Edits to a nanobody against PTS system transporter subunit IIB

The target is PTS system transporter subunit IIB: MNKKIVAVCESERSLNSLKMAANDLGFDLVYEIQENDNIKNELSIYDIEDASIVLFVTSDSIESIEKIDRFIDREFYEVDPKYIIEDAKSIVSEILIDLN

The starting nanobody, numbered sequentially rather than by an antibody scheme: QVQLQESGGGLVQPGGSLRLSCAASGFTVSKKAMSWVRQAPGEGREWVSSIFSIRSKTYYADSVKGRFTIARDNVKNTLYLLMDSLKSDDTAVYYCARGTVFRLSTNGPYWGQGTQVTVSS

In silico complex, binder last:
Amino acid sequence: MNKKIVAVCESERSLNSLKMAANDLGFDLVYEIQENDNIKNELSIYDIEDASIVLFVTSDSIESIEKIDRFIDREFYEVDPKYIIEDAKSIVSEILIDLN
Amino acid sequence: QVQLQESGGGLVQPGGSLRLSCAASGFTVSKKAMSWVRQAPGEGREWVSSIFSIRSKTYYADSVKGRFTIARDNVKNTLYLLMDSLKSDDTAVYYCARGTVFRLSTNGPYWGQGTQVTVSS
């Protein structure tokens, strides 16, 4: 199974934790950051369609995510950023087992 | 066929304790992440706790951390939620779920029918 995770993060800190996990576990990570209703490094439709899973790393509910309609047909996980910051590797490892 | 059946709910006074059980069949609880989720009247579902298959790592929502303990008994193939220092805000239907997520998707993991916990003086 190809391992490409697409992430929507609310902060650089949680994104950096995911980048470290991607390096350690060997999965591809494509991401954007949403802060104050702004999208940085906006994901393309091709990135989203190619993903094995979508991961929302946000404190707020999914309804508050900008341009959420891009993900309407995608399965996704939501994780509070503090758990990703604490140990992204454990969380992503478990998600990848769950997908298998 | 995966089945989950919750039990152990009831009426308890503030400060009291309960142990919820989730009997699982159709899979081995130690080989999958397991979670507890609750829903108060008129509210959306709230994630409470998870235990991972990898090293049995546990996670708790801030609202329950230090008061609740998630555990499993691999011989009985059963998940538990030990609830101490219960508060009125803990009143909800509690569901166990198979899954690694801290919030359930719309097509979510398997879960049971729920068990009611009521905390009132």
């Amino acid at each position: 199974m190809n391992k490409k995770i697409v992430a929507v993060c609310e902060s650089e800190r949680s994104l950096n934790s995911l980048k470290m996990a991607a390096n350690d576990l060997g999965f591809d990570l494509v991401y954007e950051i949403q802060e104050n209703d702004n999208i940085k490094n906006e994901l393309s439709i091709y990135d989203i369609e190619d993903a094995s899973i979508v991961l929302f790393v946000t404190s707020d509910s999914i309804e508050s995510i900008e341009k959420i309609d891009r993900f309407i047909d995608r399965e996704f996980y939501e994780v509070d950023p503090k758990y990703i910051i604490e140990d992204a590797k454990s969380i992503v490892s478990e998600i990848l087992i769950d997908l298998n | 066929q995966v089945q989950l059946q919750e039990s152990g709910g009831g009426l308890v006074q503030p400060g009291g304790s309960l142990r919820l059980s989730c009997a699982a069949s159709g899979f081995t609880v130690s080989k999958k992440a397991m979670s507890w989720v609750r829903q108060a009247p008129g509210e959306g579902r709230e994630w409470v706790s998870s235990i991972f298959s990898i090293r049995s790592k546990t996670y708790y929502a801030d609202s329950v951390k230090g008061r609740f303990t998630i555990a499993r008994d691999n011989v009985k193939n059963t998940l538990y939620l030990l609830m101490d220092s219960l508060k009125s805000d803990d009143t909800a239907v509690y569901y166990c779920a198979r899954g690694t997520v801290f919030r359930l998707s719309t097509n979510g993991p398997y879960w049971g029918q729920g068990t009611q916990v009521t905390v009132s003086s």

All structures and binding effects described here come from computation, not measurement.

The first mutant carries A33R and F102Y and is far inferior by the score to the starting design, the initial baseline. In the baseline, binder Ala33 in CDR1 rests against target Glu94 and makes a backbone hydrogen bond to it, while Phe102 in CDR3 lies on target Val79 and Ile91. The mutant cannot be placed reliably. Arginine may be too bulky, or the tyrosine hydroxyl may suit that nonpolar patch poorly.

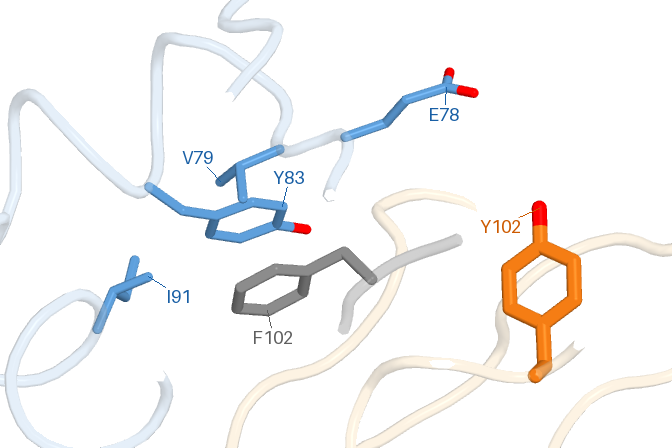
F102Y laid onto the baseline pose near target Val79, Tyr83 and Ile91, with the old side chain gray, the new one orange and target residues blue. Each close-up shows one of several predicted models, with close polar atoms joined by dashes; the description keeps to bonds found in a majority of the models.

Pairing A33H with I54Y is predicted to be harmful. Binder Ile54 in CDR2 normally lies along target Ser93, Glu94 and Ile97 and, like Ala33, bonds to Glu94 through its backbone. Two rings may crowd this close approach to the target helix, although the mutant's pose is too uncertain to show it.

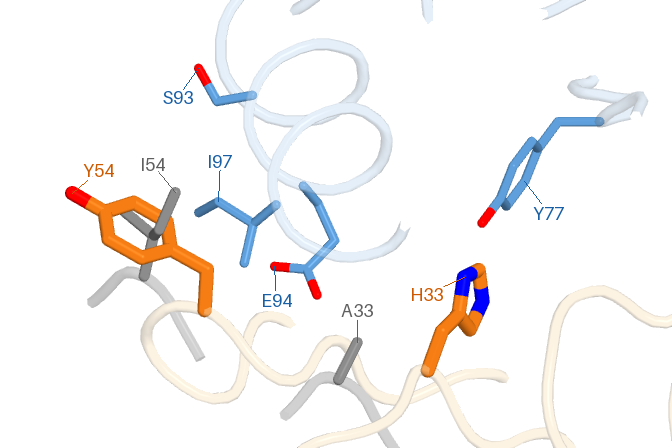
I54Y and A33H beside target Ser93, Glu94 and Ile97.

A33G with V101I is predicted to be harmless. Binder Gly33 gives up the packing on target Glu94 but keeps the backbone hydrogen bond. In CDR3, Ile101 only grazes target Tyr77, Glu78 and Val79, where valine rested on Tyr77. Neither packing contact seems essential, but with no gain the baseline stays.

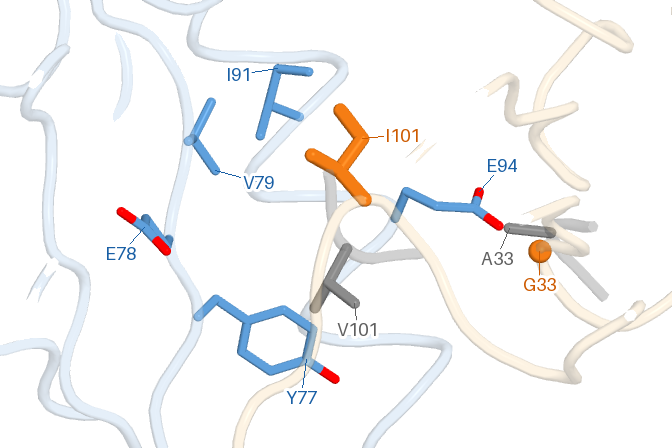
V101I and A33G with target Tyr77, Glu78, Val79 and Glu94.

M34I and T100I together leave the score about level. Binder residue 34 has no lasting target contact in either form. In CDR3, Thr100 touches target Glu94 and hydrogen-bonds to Asp98; isoleucine loses that bond but adds packing on target Tyr77 and Ile95. Binder Arg55 also gains a hydrogen bond to target Ser90. The gains and loss may cancel, and neither edit is kept.

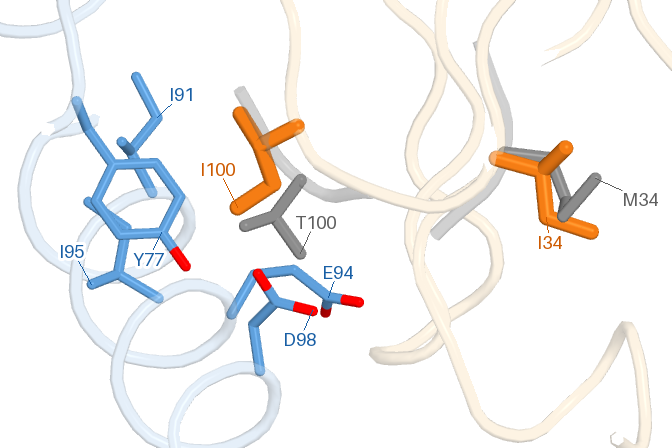
T100I and M34I with target Tyr77, Glu94, Ile95 and Asp98.

The mutant with K32S and F52N is inferior by the score. Binder Lys32 only brushes target Glu94 and Asp98, whereas Phe52 in CDR2 covers target Ser90, Ile91 and Glu94. Trading that ring for a small polar amide is the likelier cause, but the edits are not separated and no dependable pose emerges.

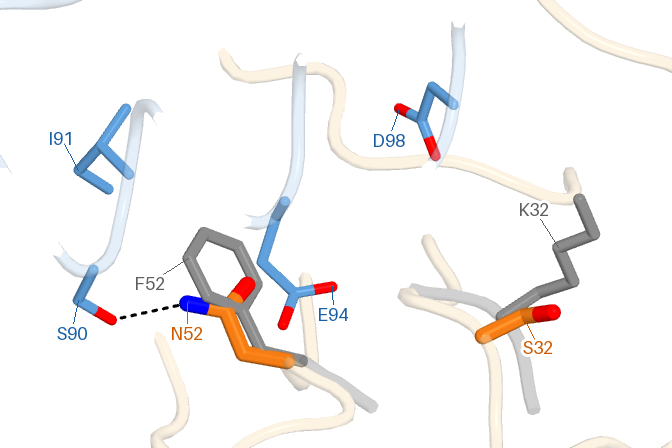
F52N and K32S near target Ser90, Ile91, Glu94 and Asp98.

Combining M34I with V101A is harmless in the prediction, and the baseline is unchanged. Binder Ile34 again makes no steady contact, and Ala101 loses valine's contact with target Tyr77. This further suggests that the side chain at binder position 101 contributes little.

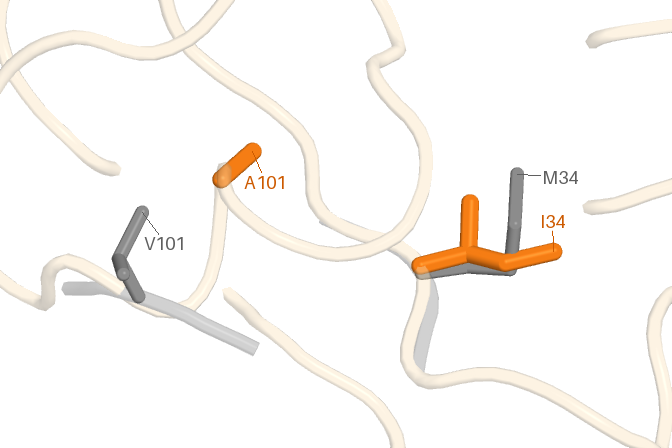
V101A and M34I, with the earlier binder laid onto the mutant's pose.

T100V plus L104G, both in CDR3, is superior by the score. Val100 is about threonine's size but nonpolar, and it packs against target Tyr77, Glu94 and Ile95 while its backbone bonds to Asp98. Binder Leu104 had no stable contact, whereas Gly104 pairs its backbone with that of target Glu78. Further along, binder Thr106 now meets target Phe76, and binder Asn107 packs and hydrogen-bonds with target Tyr77. The loop appears to settle along the target strand, though either edit could be responsible. Both enter the baseline.

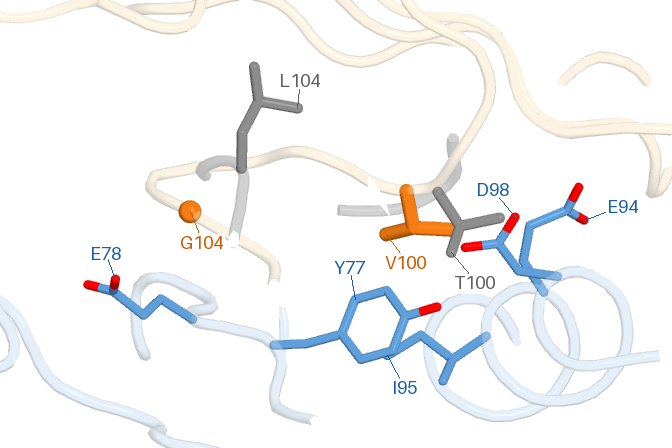
T100V and L104G with target Tyr77, Glu78, Glu94, Ile95 and Asp98.

Against this new baseline, V100A with R103I is predicted to be harmful. Binder Ala100 scarcely reaches the target. Binder Arg103 had a salt bridge to target Glu78 and hydrogen bonds to Thr58 and the Asp60 backbone, none of which an isoleucine side chain can supply. Binder Ser105 and Asn107 also lose contacts with target Phe76 and Tyr77, respectively, suggesting a looser loop.

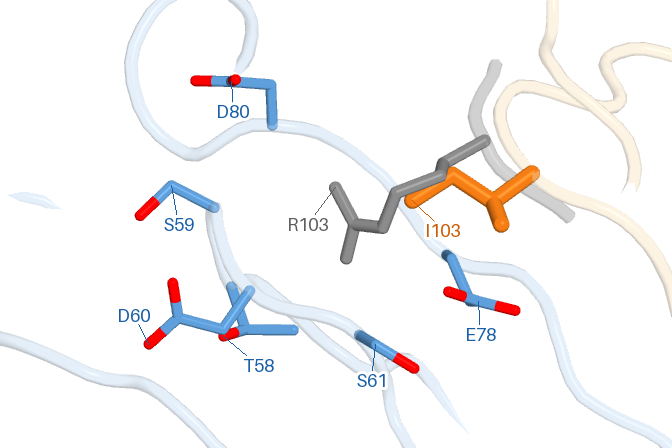
R103I among target Thr58, Asp60, Glu78 and Asp80.

K32Y and S53D give a mutant that is far inferior by the score. Binder Ser53 bonds to target Glu94 through both backbone and side chain; aspartate instead puts a negative charge beside that carboxylate, which probably repels it. Binder Tyr32 also loses the hydrogen bonds that lysine makes in this baseline to the backbone of target Ile97 and Asn100, and binder Ile54 comes off target Ser93 and Ile97.

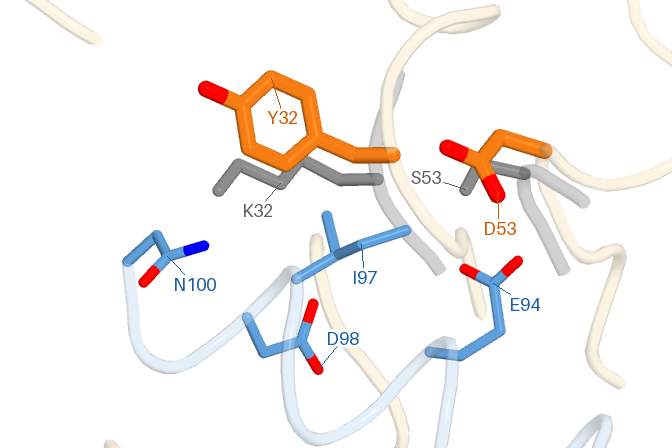
K32Y and S53D near target Glu94, Ile97 and Asn100.

Introducing R103E and G104D is harmful in the prediction. Binder Glu103 loses arginine's salt bridge and hydrogen bonds and sits near target Glu78 and Asp80. Binder Asp104 also approaches Glu78, without glycine's backbone pairing. Repulsion from this acidic patch is a plausible explanation.

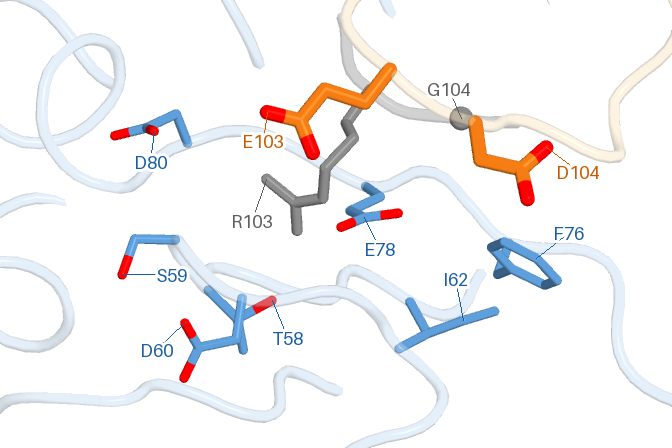
R103E and G104D with target Thr58, Asp60, Glu78 and Asp80.

A33H returns alongside I54L, and the pair is predicted to be very harmful. No trustworthy pose shows what becomes of the two binder residues' backbone bonds to target Glu94. Every mutant with a large residue at position 33 has fared poorly, which hints at limited room, but each carries a second edit, and leucine's different branching may matter here.

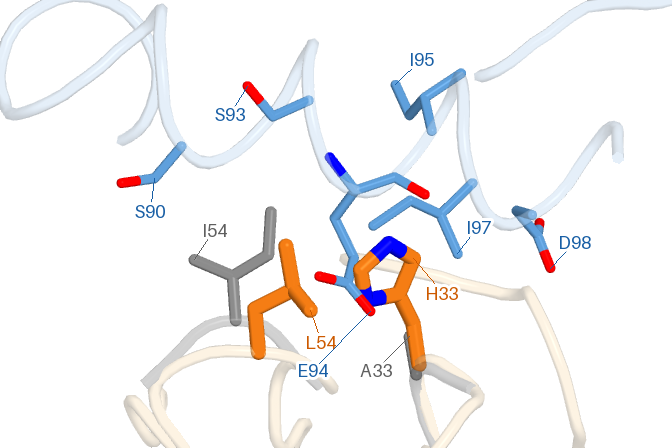
A33H and I54L laid onto the baseline pose beside target Ser93, Glu94 and Ile97.

By the score, I54T with V100L is far inferior, and its placement is uncertain. Threonine offers less nonpolar surface where binder Ile54 meets target Ser93 and Ile97. Leucine, which branches further from the backbone than valine or isoleucine, may fit poorly between target Tyr77 and Ile95. Either could account for the drop.

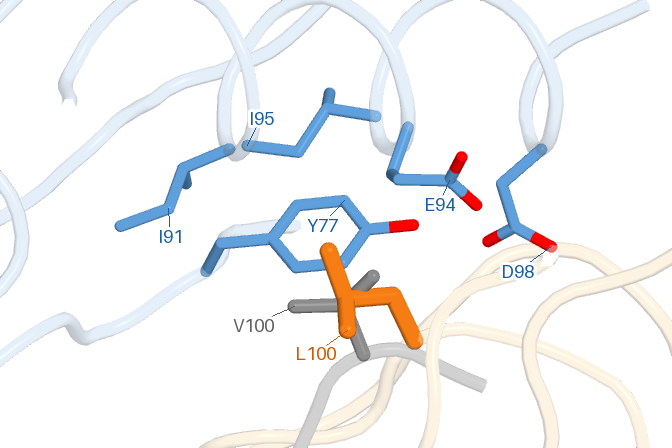
V100L with target Tyr77, Glu94, Ile95 and Asp98.

The prediction for F102H with S105M is strongly harmful. In the baseline, binder Phe102 nestles against target Val79, Tyr83 and Ile91, while binder Ser105 touches target Tyr77 and bonds to the Phe76 backbone. Histidine is more polar than phenylalanine, and methionine lacks serine's hydroxyl. Both could cost contacts, though there is no reliable pose to check.

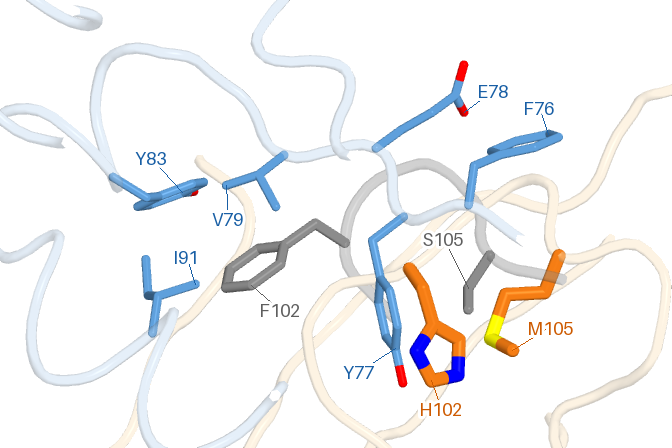
F102H and S105M near target Phe76, Tyr77, Val79, Tyr83 and Ile91.

R55G with G104P is predicted to be harmless and is not carried forward. Binder Arg55 only skims target Ser90, so glycine has little to lose. Binder Pro104, lacking an amide hydrogen, drops the backbone bond to target Glu78; binder Ser105 loses its bond to target Phe76, and binder Asn107 leaves target Tyr77. A new salt bridge from binder Arg103 to target Asp80 may compensate.

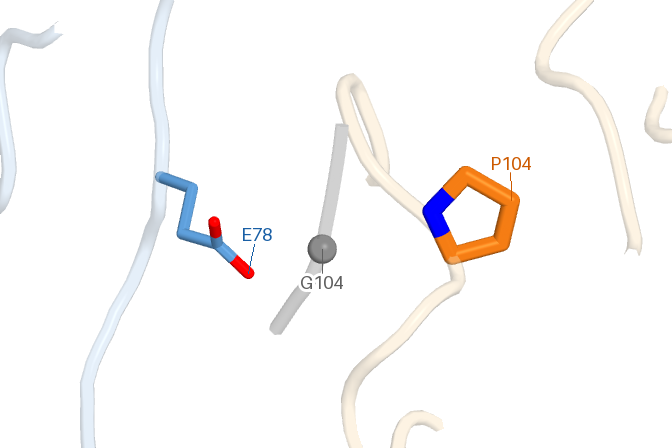
G104P beside target Glu78.

With K32R and N107S, the mutant is far superior by the score and becomes the baseline. Binder Arg32 bonds to the backbone of target Ile97 and Asn100, as lysine did. Binder Ser107 still rests on target Tyr77 but lacks asparagine's hydrogen bond. Elsewhere, binder Arg103 gains a salt bridge to target Asp80, and binder Ser105 loses its bond to target Phe76. These contacts do not explain so large a gain, since the same bridge appeared in the previous mutant without net benefit.

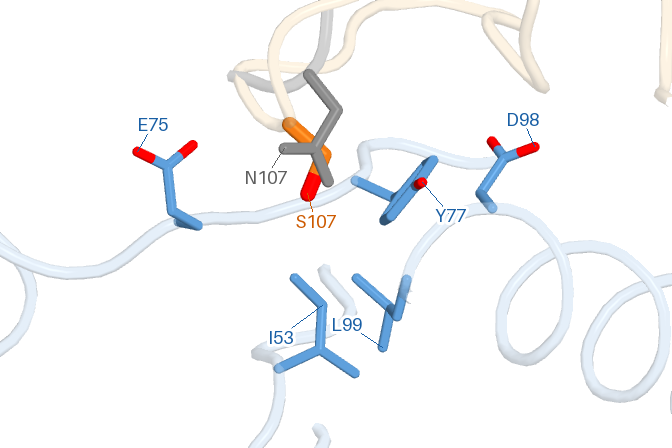
N107S with target Glu75, Tyr77, Asp98 and Leu99.

F52L together with G104N is predicted to be very harmful. Binder Leu52 still touches target Ser90 and Glu94 but misses Ile91. Binder Asn104 keeps the backbone pairing with target Glu78 and adds packing and a hydrogen bond there, while neighbouring Arg103 loses its bridge to target Asp80. Binder Ile54 shifts from target Ile97 toward Glu94, and binder Arg32 now leans on Ile97. The lost aromatic packing and bridge may outweigh the additions.

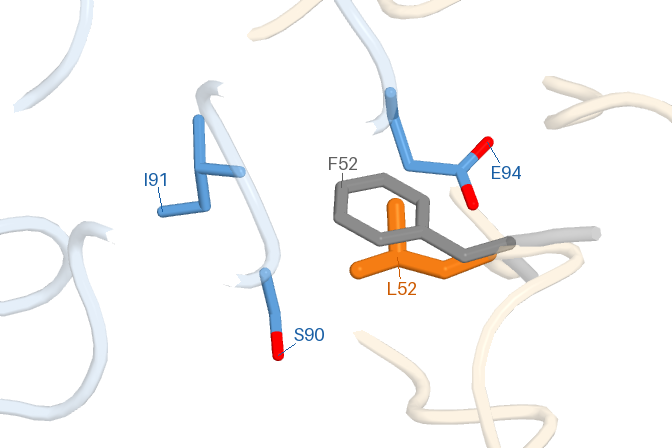
F52L against target Ser90, Ile91 and Glu94.

The best design overall carries K32R, T100V, L104G and N107S, and is far superior to the start by the score: QVQLQESGGGLVQPGGSLRLSCAASGFTVSKRAMSWVRQAPGEGREWVSSIFSIRSKTYYADSVKGRFTIARDNVKNTLYLLMDSLKSDDTAVYYCARGVVFRGSTSGPYWGQGTQVTVSS

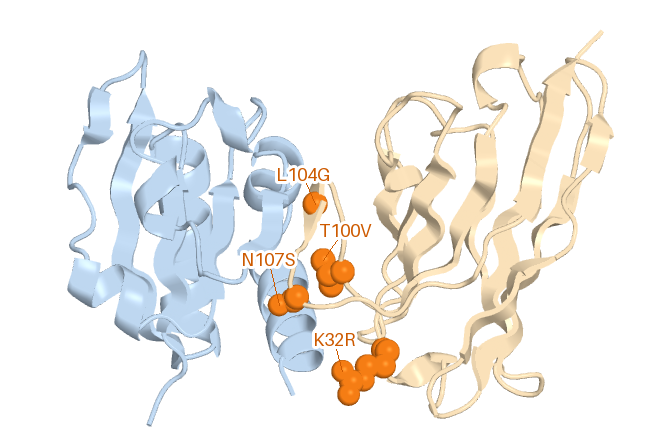
The whole final complex, with the target pale blue, the binder pale orange and side chains that differ from the start as orange spheres.

The predictions favor a binder that surrounds target Glu94 with hydrogen bonds, using a small residue at binder position 33, serine at 53 and isoleucine at 54. They favor phenylalanine at binder positions 52 and 102 around target Ile91, and a compact nonpolar valine at 100 against target Tyr77 and Ile95. Binder Arg103 suits target Glu78 and Asp80, and binder Arg32 reaches the backbone at the target's C-terminus. In the best model, binder Gly104 through Ser107 follow the target strand from Glu78 to Phe76. Binder Trp47, Tyr59 and Tyr60 on target Tyr83 persist untested, as do salt bridges from binder Lys57 and Asp62 to target Asp87 and Lys82, respectively.

Because edits came in pairs, preferences at single positions remain inferences. Binder positions 34, 55 and 101 appear tolerant of the changes tried. The predictions argue against bulk at 33, alanine or leucine at 100, replacing either interface phenylalanine, and acidic side chains at 53, 103 or 104, where they face the target's own carboxylates.